Fitting a minibinder to an acidic face of a YlbF family regulator

A surface crowded with carboxylates is hard to cover, because charged groups give up water reluctantly unless they find new partners. This site on a bacterial YlbF family regulator posed that problem, with a glutamate-rich helical stretch lying beside small polar residues, hydrophobic side chains and a loop of mixed charge.

Target sequence: MAMIELRKEVETAALAELNRANAKFPLFASTHEGYAVTLEEVEEAQEAMDNVKSSMGVLWNRVRGREIAPFLEKETSPTAIYNQAIDAACEMVQVAAMLLKYEMSQAAAGHQAMDNSGMETGKVG

Starting minibinder, 88 residues: MSPERRLRRLARRFKSYGYEAASLAADLKEDADPEDYREIEALIDRIEDLFEAVYEDPDLVEEALDRIIKVLAQLRVLERRVRRARRR

Computed backbone of the complex, before any changes:
């Protein structure tokens, strides 16, 4: 039950991000562009998640009573890790939005090709 | 990619390596003999210096990333040495 509601909220966020991107930029000009943009978002999401994982390692040392370097107190506090986790979730929403944009861009290209040709064709296949 | 986006990505990688290195150093200090302990403390100081440098000038992050990776590698060598000394 709670996961179904969360899924709907995340889907809504992805659609909002798609609309924001489309307001600023044209649809992808090619599948190469769509892939490259989407892959970059995937890489950023992974990097954000890596921050969460490594910060949890420092937090574990704190839990065990190990001395940690004072300069890390702020950066690996539970509040800081919460923010890192939210950042990672935001990056995944961007991944979803770019995949929606990828599909939208392909659909638009298909319509344009059919309109220009004036043909119903199985030739391209 | 924008210069700001590139710096953000480099900073994330730098921080991940830095947190991992600091975590490993904290673990190793508990079992290190005095000589290894001093070496670990020097590496912790280097981690701190790198974090301060990037905080003060984010444009240094690419150079700092290369250096923090080396610090982590050095700590992993120390990990093997500390582990062997404790068991043997």

All structures and changes in binding were computed, and none was confirmed by measurement. Each mutant carried substitutions in the best binder so far, called the parent, which met the target through its first two helices.

1. The p.Ala26Glu and p.Ile47Ser mutant was predicted to bind more weakly than the parent. Binder Ala26 had only grazed the target, whereas glutamate brought a negative charge against target Glu67. On helix 2, serine lost the packing of Ile47 against target Phe71. Repulsion and lost hydrophobic contact were both plausible costs, and the parent was kept.

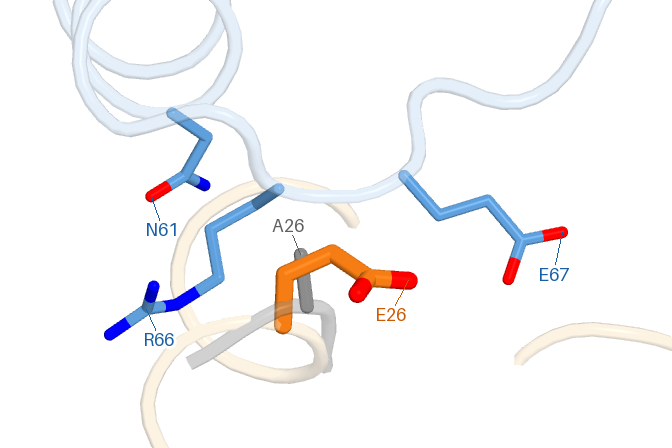
p.Ala26Glu near target Asn61, Arg66 and Glu67, with the old side chain gray, the new one orange and target residues blue. Here and below, any dashes link polar atoms that lie close in one sampled model; the description keeps to bonds found in a majority of the models.

2. All told, p.Arg13Ala with p.Tyr19Gln bound far more weakly in the model. Alanine removed a salt bridge to target Glu47. Binder Tyr19 had lain across target Ser54, Ser55, Leu72, Glu75 and Thr76; glutamine hydrogen-bonded to the serines and touched target Val58 but no longer reached the others. The new polar bonds apparently did not repay the combined losses.

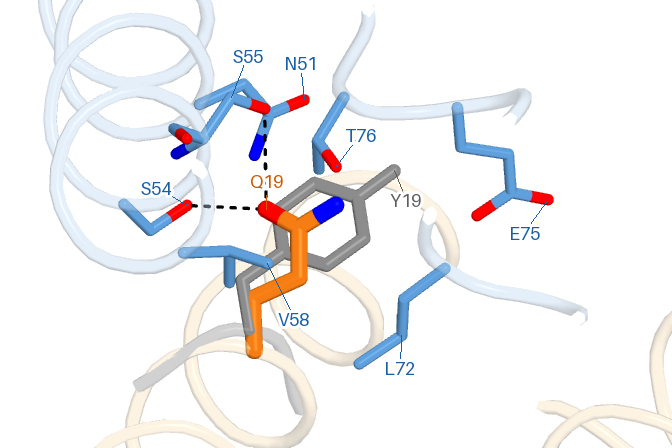
p.Tyr19Gln among target Ser54, Ser55, Val58, Leu72, Glu75 and Thr76.

3. In predicted binding, p.Ile47Val with p.Phe51Ile made the binder inferior to the parent. The shorter valine lost target Phe71, although binder Ile51 still touched that ring and also reached target Leu72. Binder Glu48 shifted from the ring to target Ala69, while binder Tyr55 moved onto it. The smaller hydrophobic side chains may have fitted this patch less snugly.

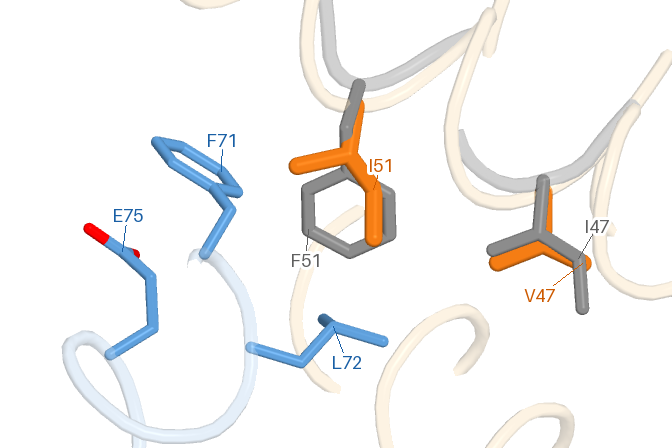
p.Phe51Ile and p.Ile47Val near target Phe71, Leu72 and Glu75.

4. As for p.Arg12Thr with p.Lys15Tyr, the mutant was expected to bind far more loosely. Binder Arg12 had formed salt bridges with target Glu44 and Glu91, and binder Lys15 with target Glu75. The mutant could not be placed reliably on the target, so its contacts were unknown, but removing two positive charges from an acidic interface was a likely cause.

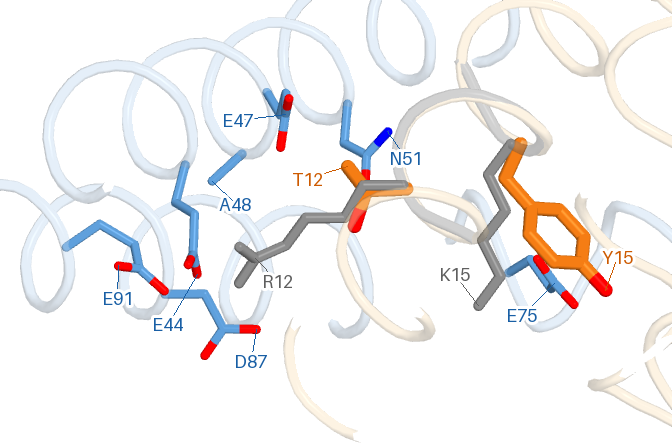
p.Arg12Thr and p.Lys15Tyr laid onto the parent's pose, near target Glu44, Glu75 and Glu91.

5. The p.Arg12Phe and p.Tyr19Phe mutant came out far behind the parent in the prediction. Binder Phe12 touched only target Ala48, forfeiting the arginine's salt bridges. Binder Phe19 preserved the tyrosine's packing but lost its hydrogen bond to target Glu75. The greater disruption at position 12 made it the likelier culprit, though the pair did not separate the effects.

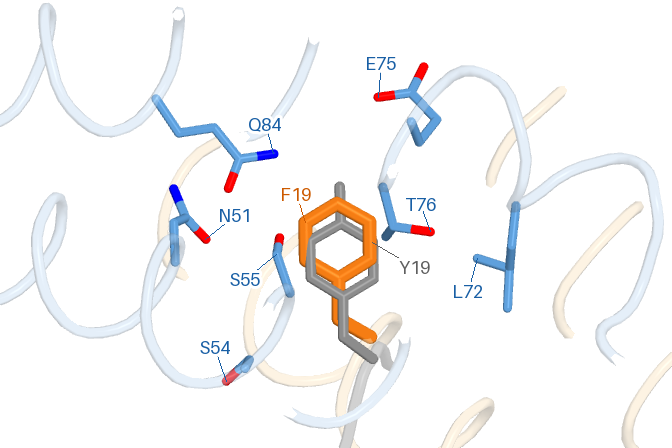
p.Tyr19Phe among target Ser54, Ser55, Leu72, Glu75 and Thr76.

6. The computed verdict on p.Ser16Thr with p.Glu48Asp was improved binding. Binder Glu48 had simply rested against target Phe71; the shorter aspartate also touched target Ala69 and hydrogen-bonded to the backbone of target Phe71 and Leu72. Backbone amides near a helix's start suit a carboxylate, which may explain the gain. Binder Thr16 kept a hydrogen bond to target Asn51 but lost the serine's other contacts, and binder Tyr19 now bonded to target Gln84. Neither substitution could be credited alone, and both entered the new parent.

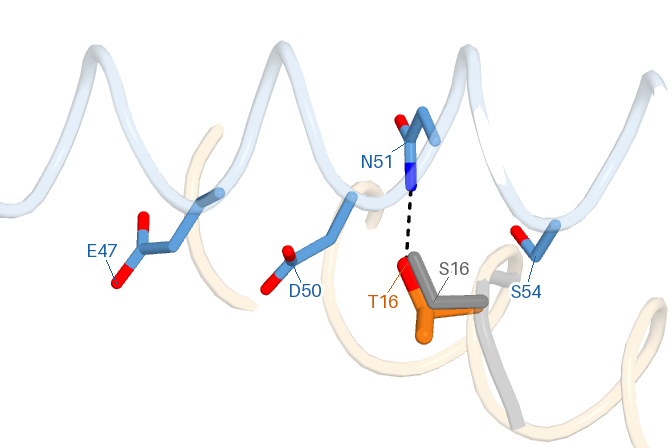
p.Ser16Thr near target Glu47, Asp50, Asn51 and Ser54.

7. Against this parent, the p.Ala26Asp and p.Tyr55Leu mutant was predicted to bind much more weakly. Binder position 26 exchanged contact with target Asn61 for target Ile68, a poor companion for a carboxylate. Leucine lost the tyrosine's contact with target Phe71. A badly placed charge and lost aromatic packing could both have contributed.

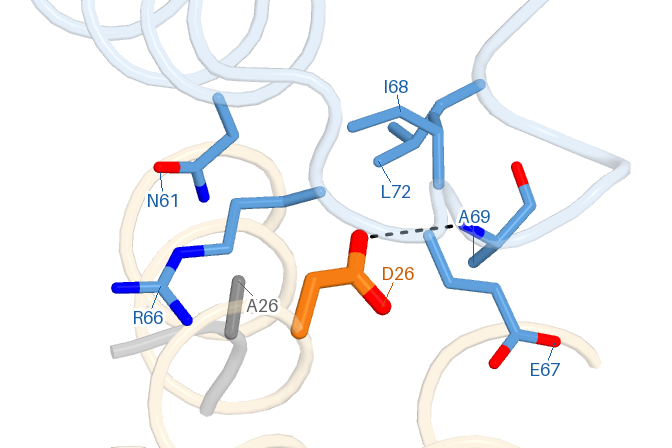
p.Ala26Asp near target Asn61, Arg66, Glu67 and Ile68.

8. Taken together, p.Arg9Leu and p.Asp48Asn weakened the modelled binding. Binder Arg9 had paired with target Glu40, Glu43 and Glu47, whereas leucine merely leaned on Glu47, which gained a salt bridge from binder Arg13. Binder Asn48 kept the backbone bond to target Phe71 but lost that to Leu72, consistent with an amide having fewer acceptor atoms than a carboxylate.

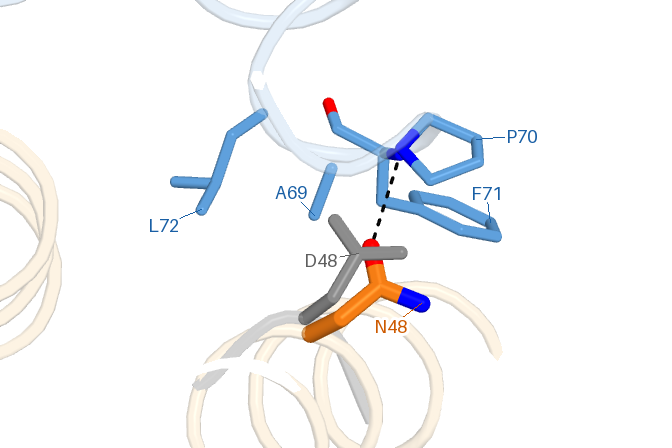
p.Asp48Asn beside target Ala69, Pro70, Phe71 and Leu72.

9. In expected affinity, p.Tyr19Phe with p.Tyr55His left the binder on par with the parent. Phenylalanine gave up the hydrogen bond to target Gln84 but added packing against target Leu72 and Glu75. Histidine stayed on target Phe71 and hydrogen-bonded to target Lys74. The hydroxyl at binder position 19 seemed dispensable in this pairing, but neither substitution was carried forward.

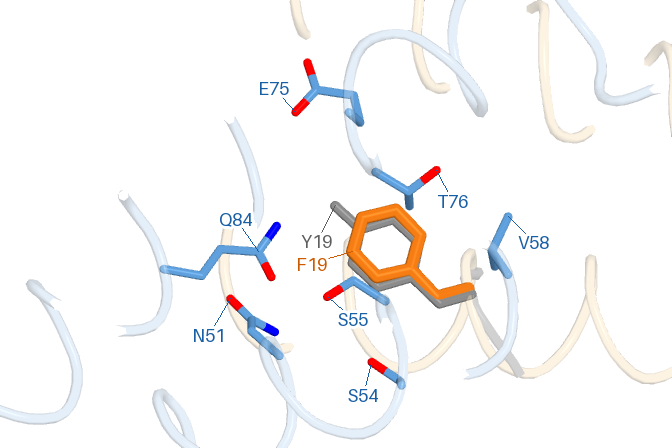
p.Tyr19Phe among target Ser54, Ser55, Val58, Thr76 and Gln84.

10. With p.Arg9Glu and p.Glu52Met, the binder was computed to hold the target far more loosely. The charge reversal replaced the salt bridges of binder Arg9 with a carboxylate close to target Glu44. Methionine scarcely reached target Phe71, against which binder Glu52 had rested. Turning attraction into repulsion probably mattered most, which would fit the milder loss in the mutant carrying neutral Leu9.

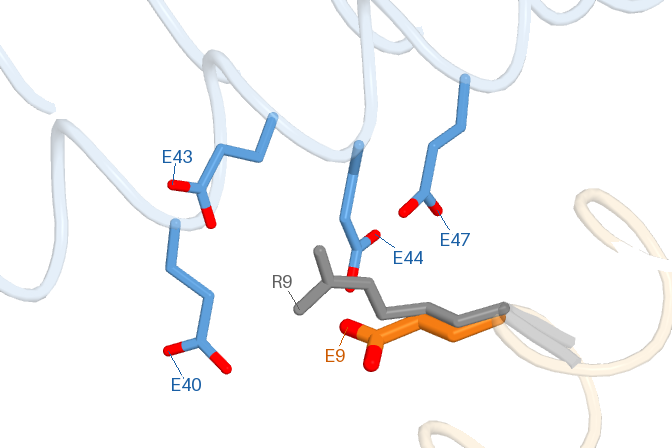
p.Arg9Glu facing target Glu40, Glu43, Glu44 and Glu47.

11. The p.Arg5Asn and p.Tyr19Val mutant was predicted to fall far behind the parent. Binder Arg5 had bridged to target Glu40, Glu41 and Glu44, while binder Tyr19 had covered target Ser54, Ser55, Val58 and Thr76. No dependable bound arrangement emerged, so the cost of losing a charge and a broad ring could only be inferred from the parent.

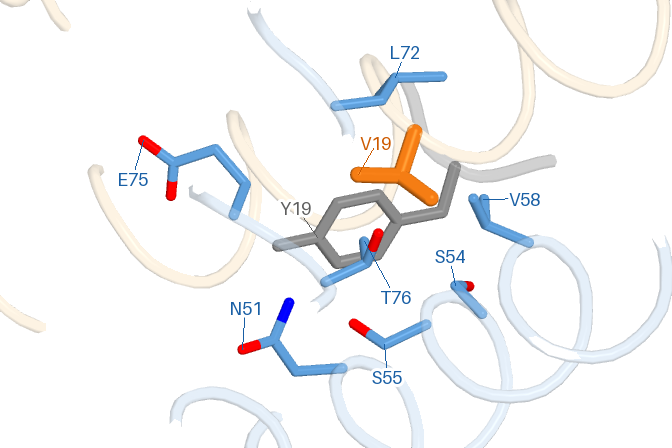
p.Tyr19Val with target Ser54, Ser55, Val58 and Thr76.

12. The modelled verdict on p.Arg8Ser with p.Arg12Asn was greatly reduced binding. Both arginines had formed salt bridges with target Glu44 and Glu91. Serine made no lasting contact, and asparagine only brushed target Asn51. Polarity alone seemed a poor substitute for arginine's reach and charge, even with binder Thr16 gaining contacts to target Asp50 and Asn51.

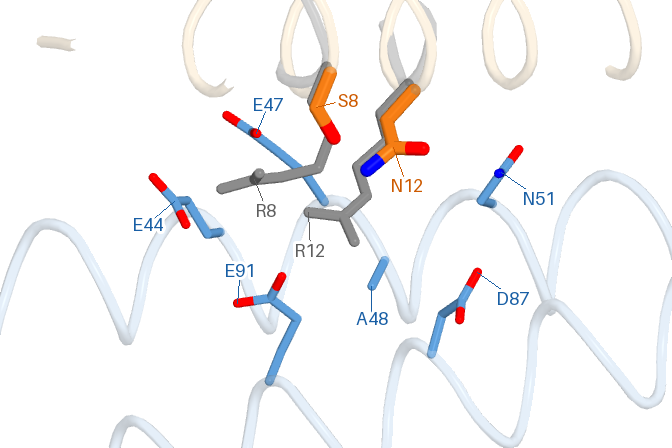
p.Arg12Asn and p.Arg8Ser near target Glu44, Asn51 and Glu91.

13. The p.Tyr19Phe and p.Asp27Glu mutant was predicted to bind more tightly than the parent. Phenylalanine retained the ring's packing and added target Glu75, while losing the bond to target Gln84. Binder Glu27 lost the aspartate's salt bridges to target Arg64 and Arg66, though binder Ala26 gained contact with the latter. These contacts did not readily explain the improvement, particularly as p.Tyr19Phe had brought no net gain in mutant 9. Both substitutions passed into the new parent.

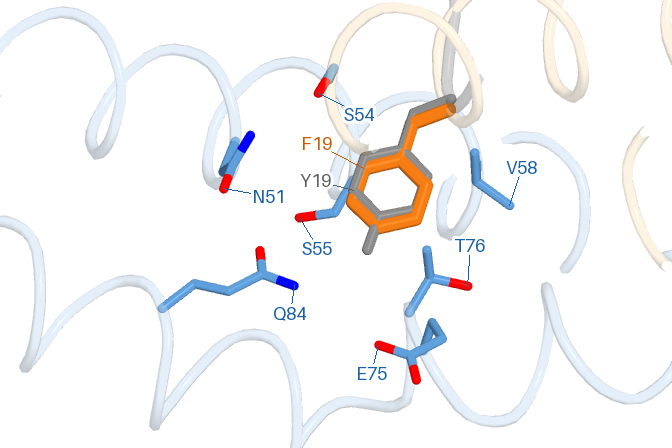
p.Tyr19Phe among target Ser54, Ser55, Val58, Glu75, Thr76 and Gln84.

14. Overall, p.Arg12Ala with p.Ala26Ser gave far weaker computed binding. Binder Ser26 added hydrogen bonds to target Asn61 and Arg66, and binder Glu27 found target Arg64. However, binder Ala12 lost the bridges to target Glu44 and Glu91 and most of the arginine's packing, which probably outweighed those gains.

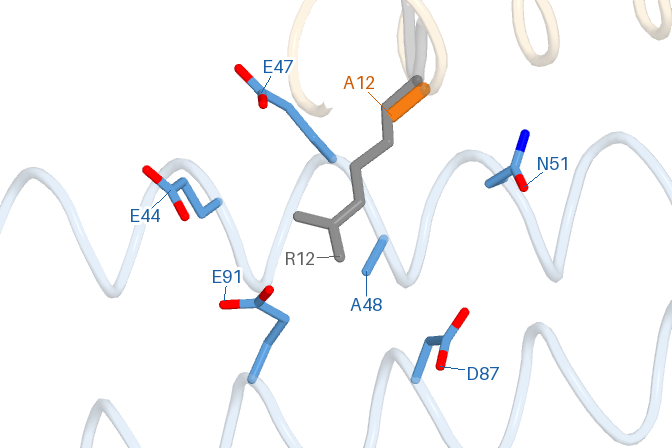
p.Arg12Ala near target Glu44, Glu47, Asn51 and Glu91.

15. In predicted binding, p.Glu30Gln with p.Tyr37Lys put the mutant about level with the parent. Glutamine still lay against target Arg66 but without the salt bridge, and binder position 37 made no lasting contact either before or after. That bridge appeared to contribute little, and the parent was retained.

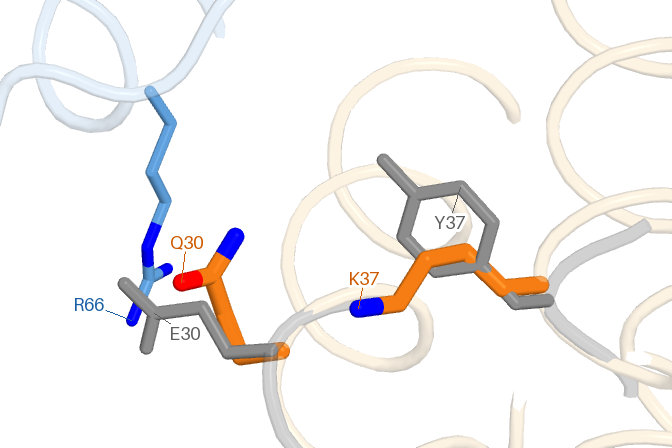
p.Glu30Gln and p.Tyr37Lys with target Arg66.

16. As for p.Phe19Asn with p.Ala22Met, the mutant was expected to bind much like the parent. Asparagine hydrogen-bonded to target Ser54 and Ser55 but lost target Glu75 and Thr76, and binder Lys15 lost its salt bridge. Where binder Ala22 had touched only target Leu72, methionine also reached target Val58, Ile68 and Ala69. This hydrophobic packing may have compensated for the missing ring, but neither substitution was kept.

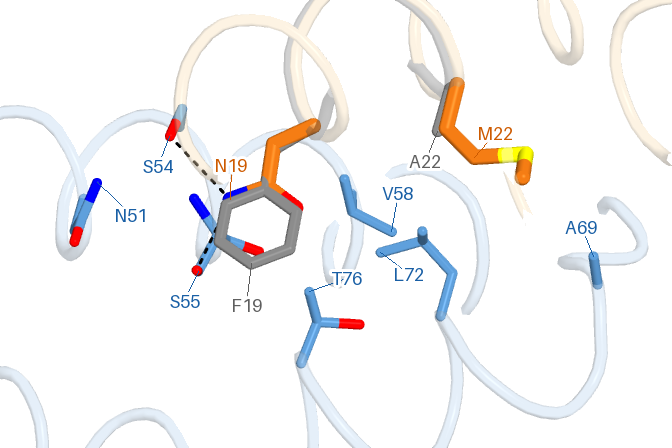
p.Phe19Asn and p.Ala22Met among target Ser54, Ser55, Val58, Ala69 and Leu72.

The best design overall was mutant 13, which carried p.Ser16Thr, p.Tyr19Phe, p.Asp27Glu and p.Glu48Asp and was predicted to bind far better than the starting binder.

Final sequence: MSPERRLRRLARRFKTYGFEAASLAAELKEDADPEDYREIEALIDRIDDLFEAVYEDPDLVEEALDRIIKVLAQLRVLERRVRRARRR

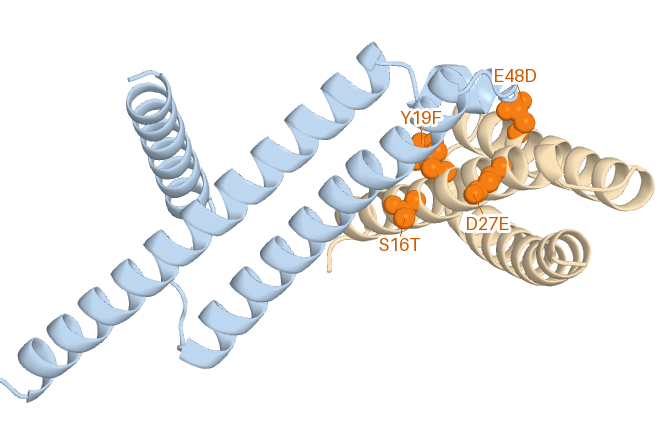
The final complex, with the target pale blue, the binder pale orange and side chains that differ from the start as orange spheres.

The predictions favored long, positive side chains along helix 1, with binder Arg5, Arg8, Arg9 and Arg12 facing the target's glutamate cluster. The case was strongest for Arg12, since every mutant replacing it fared far worse, although each carried a second substitution.

Farther along, they favored packing around target Val58, supplied by binder Phe19 or, about equally, by Met22 paired with Asn19. Binder Thr16 and Glu27 belonged to favored pairs, but their individual value remained uncertain. On helix 2, the preferred arrangement had Asp48 accepting backbone hydrogen bonds and bulky Ile47, Phe51 and Tyr55 around target Phe71 and Leu72.

The changes to avoid, as judged from paired substitutions, were neutralizing or reversing the binder's arginine charges, placing an acid at binder position 26, and trimming the hydrophobic side chains of helix 2 until they no longer reached the target.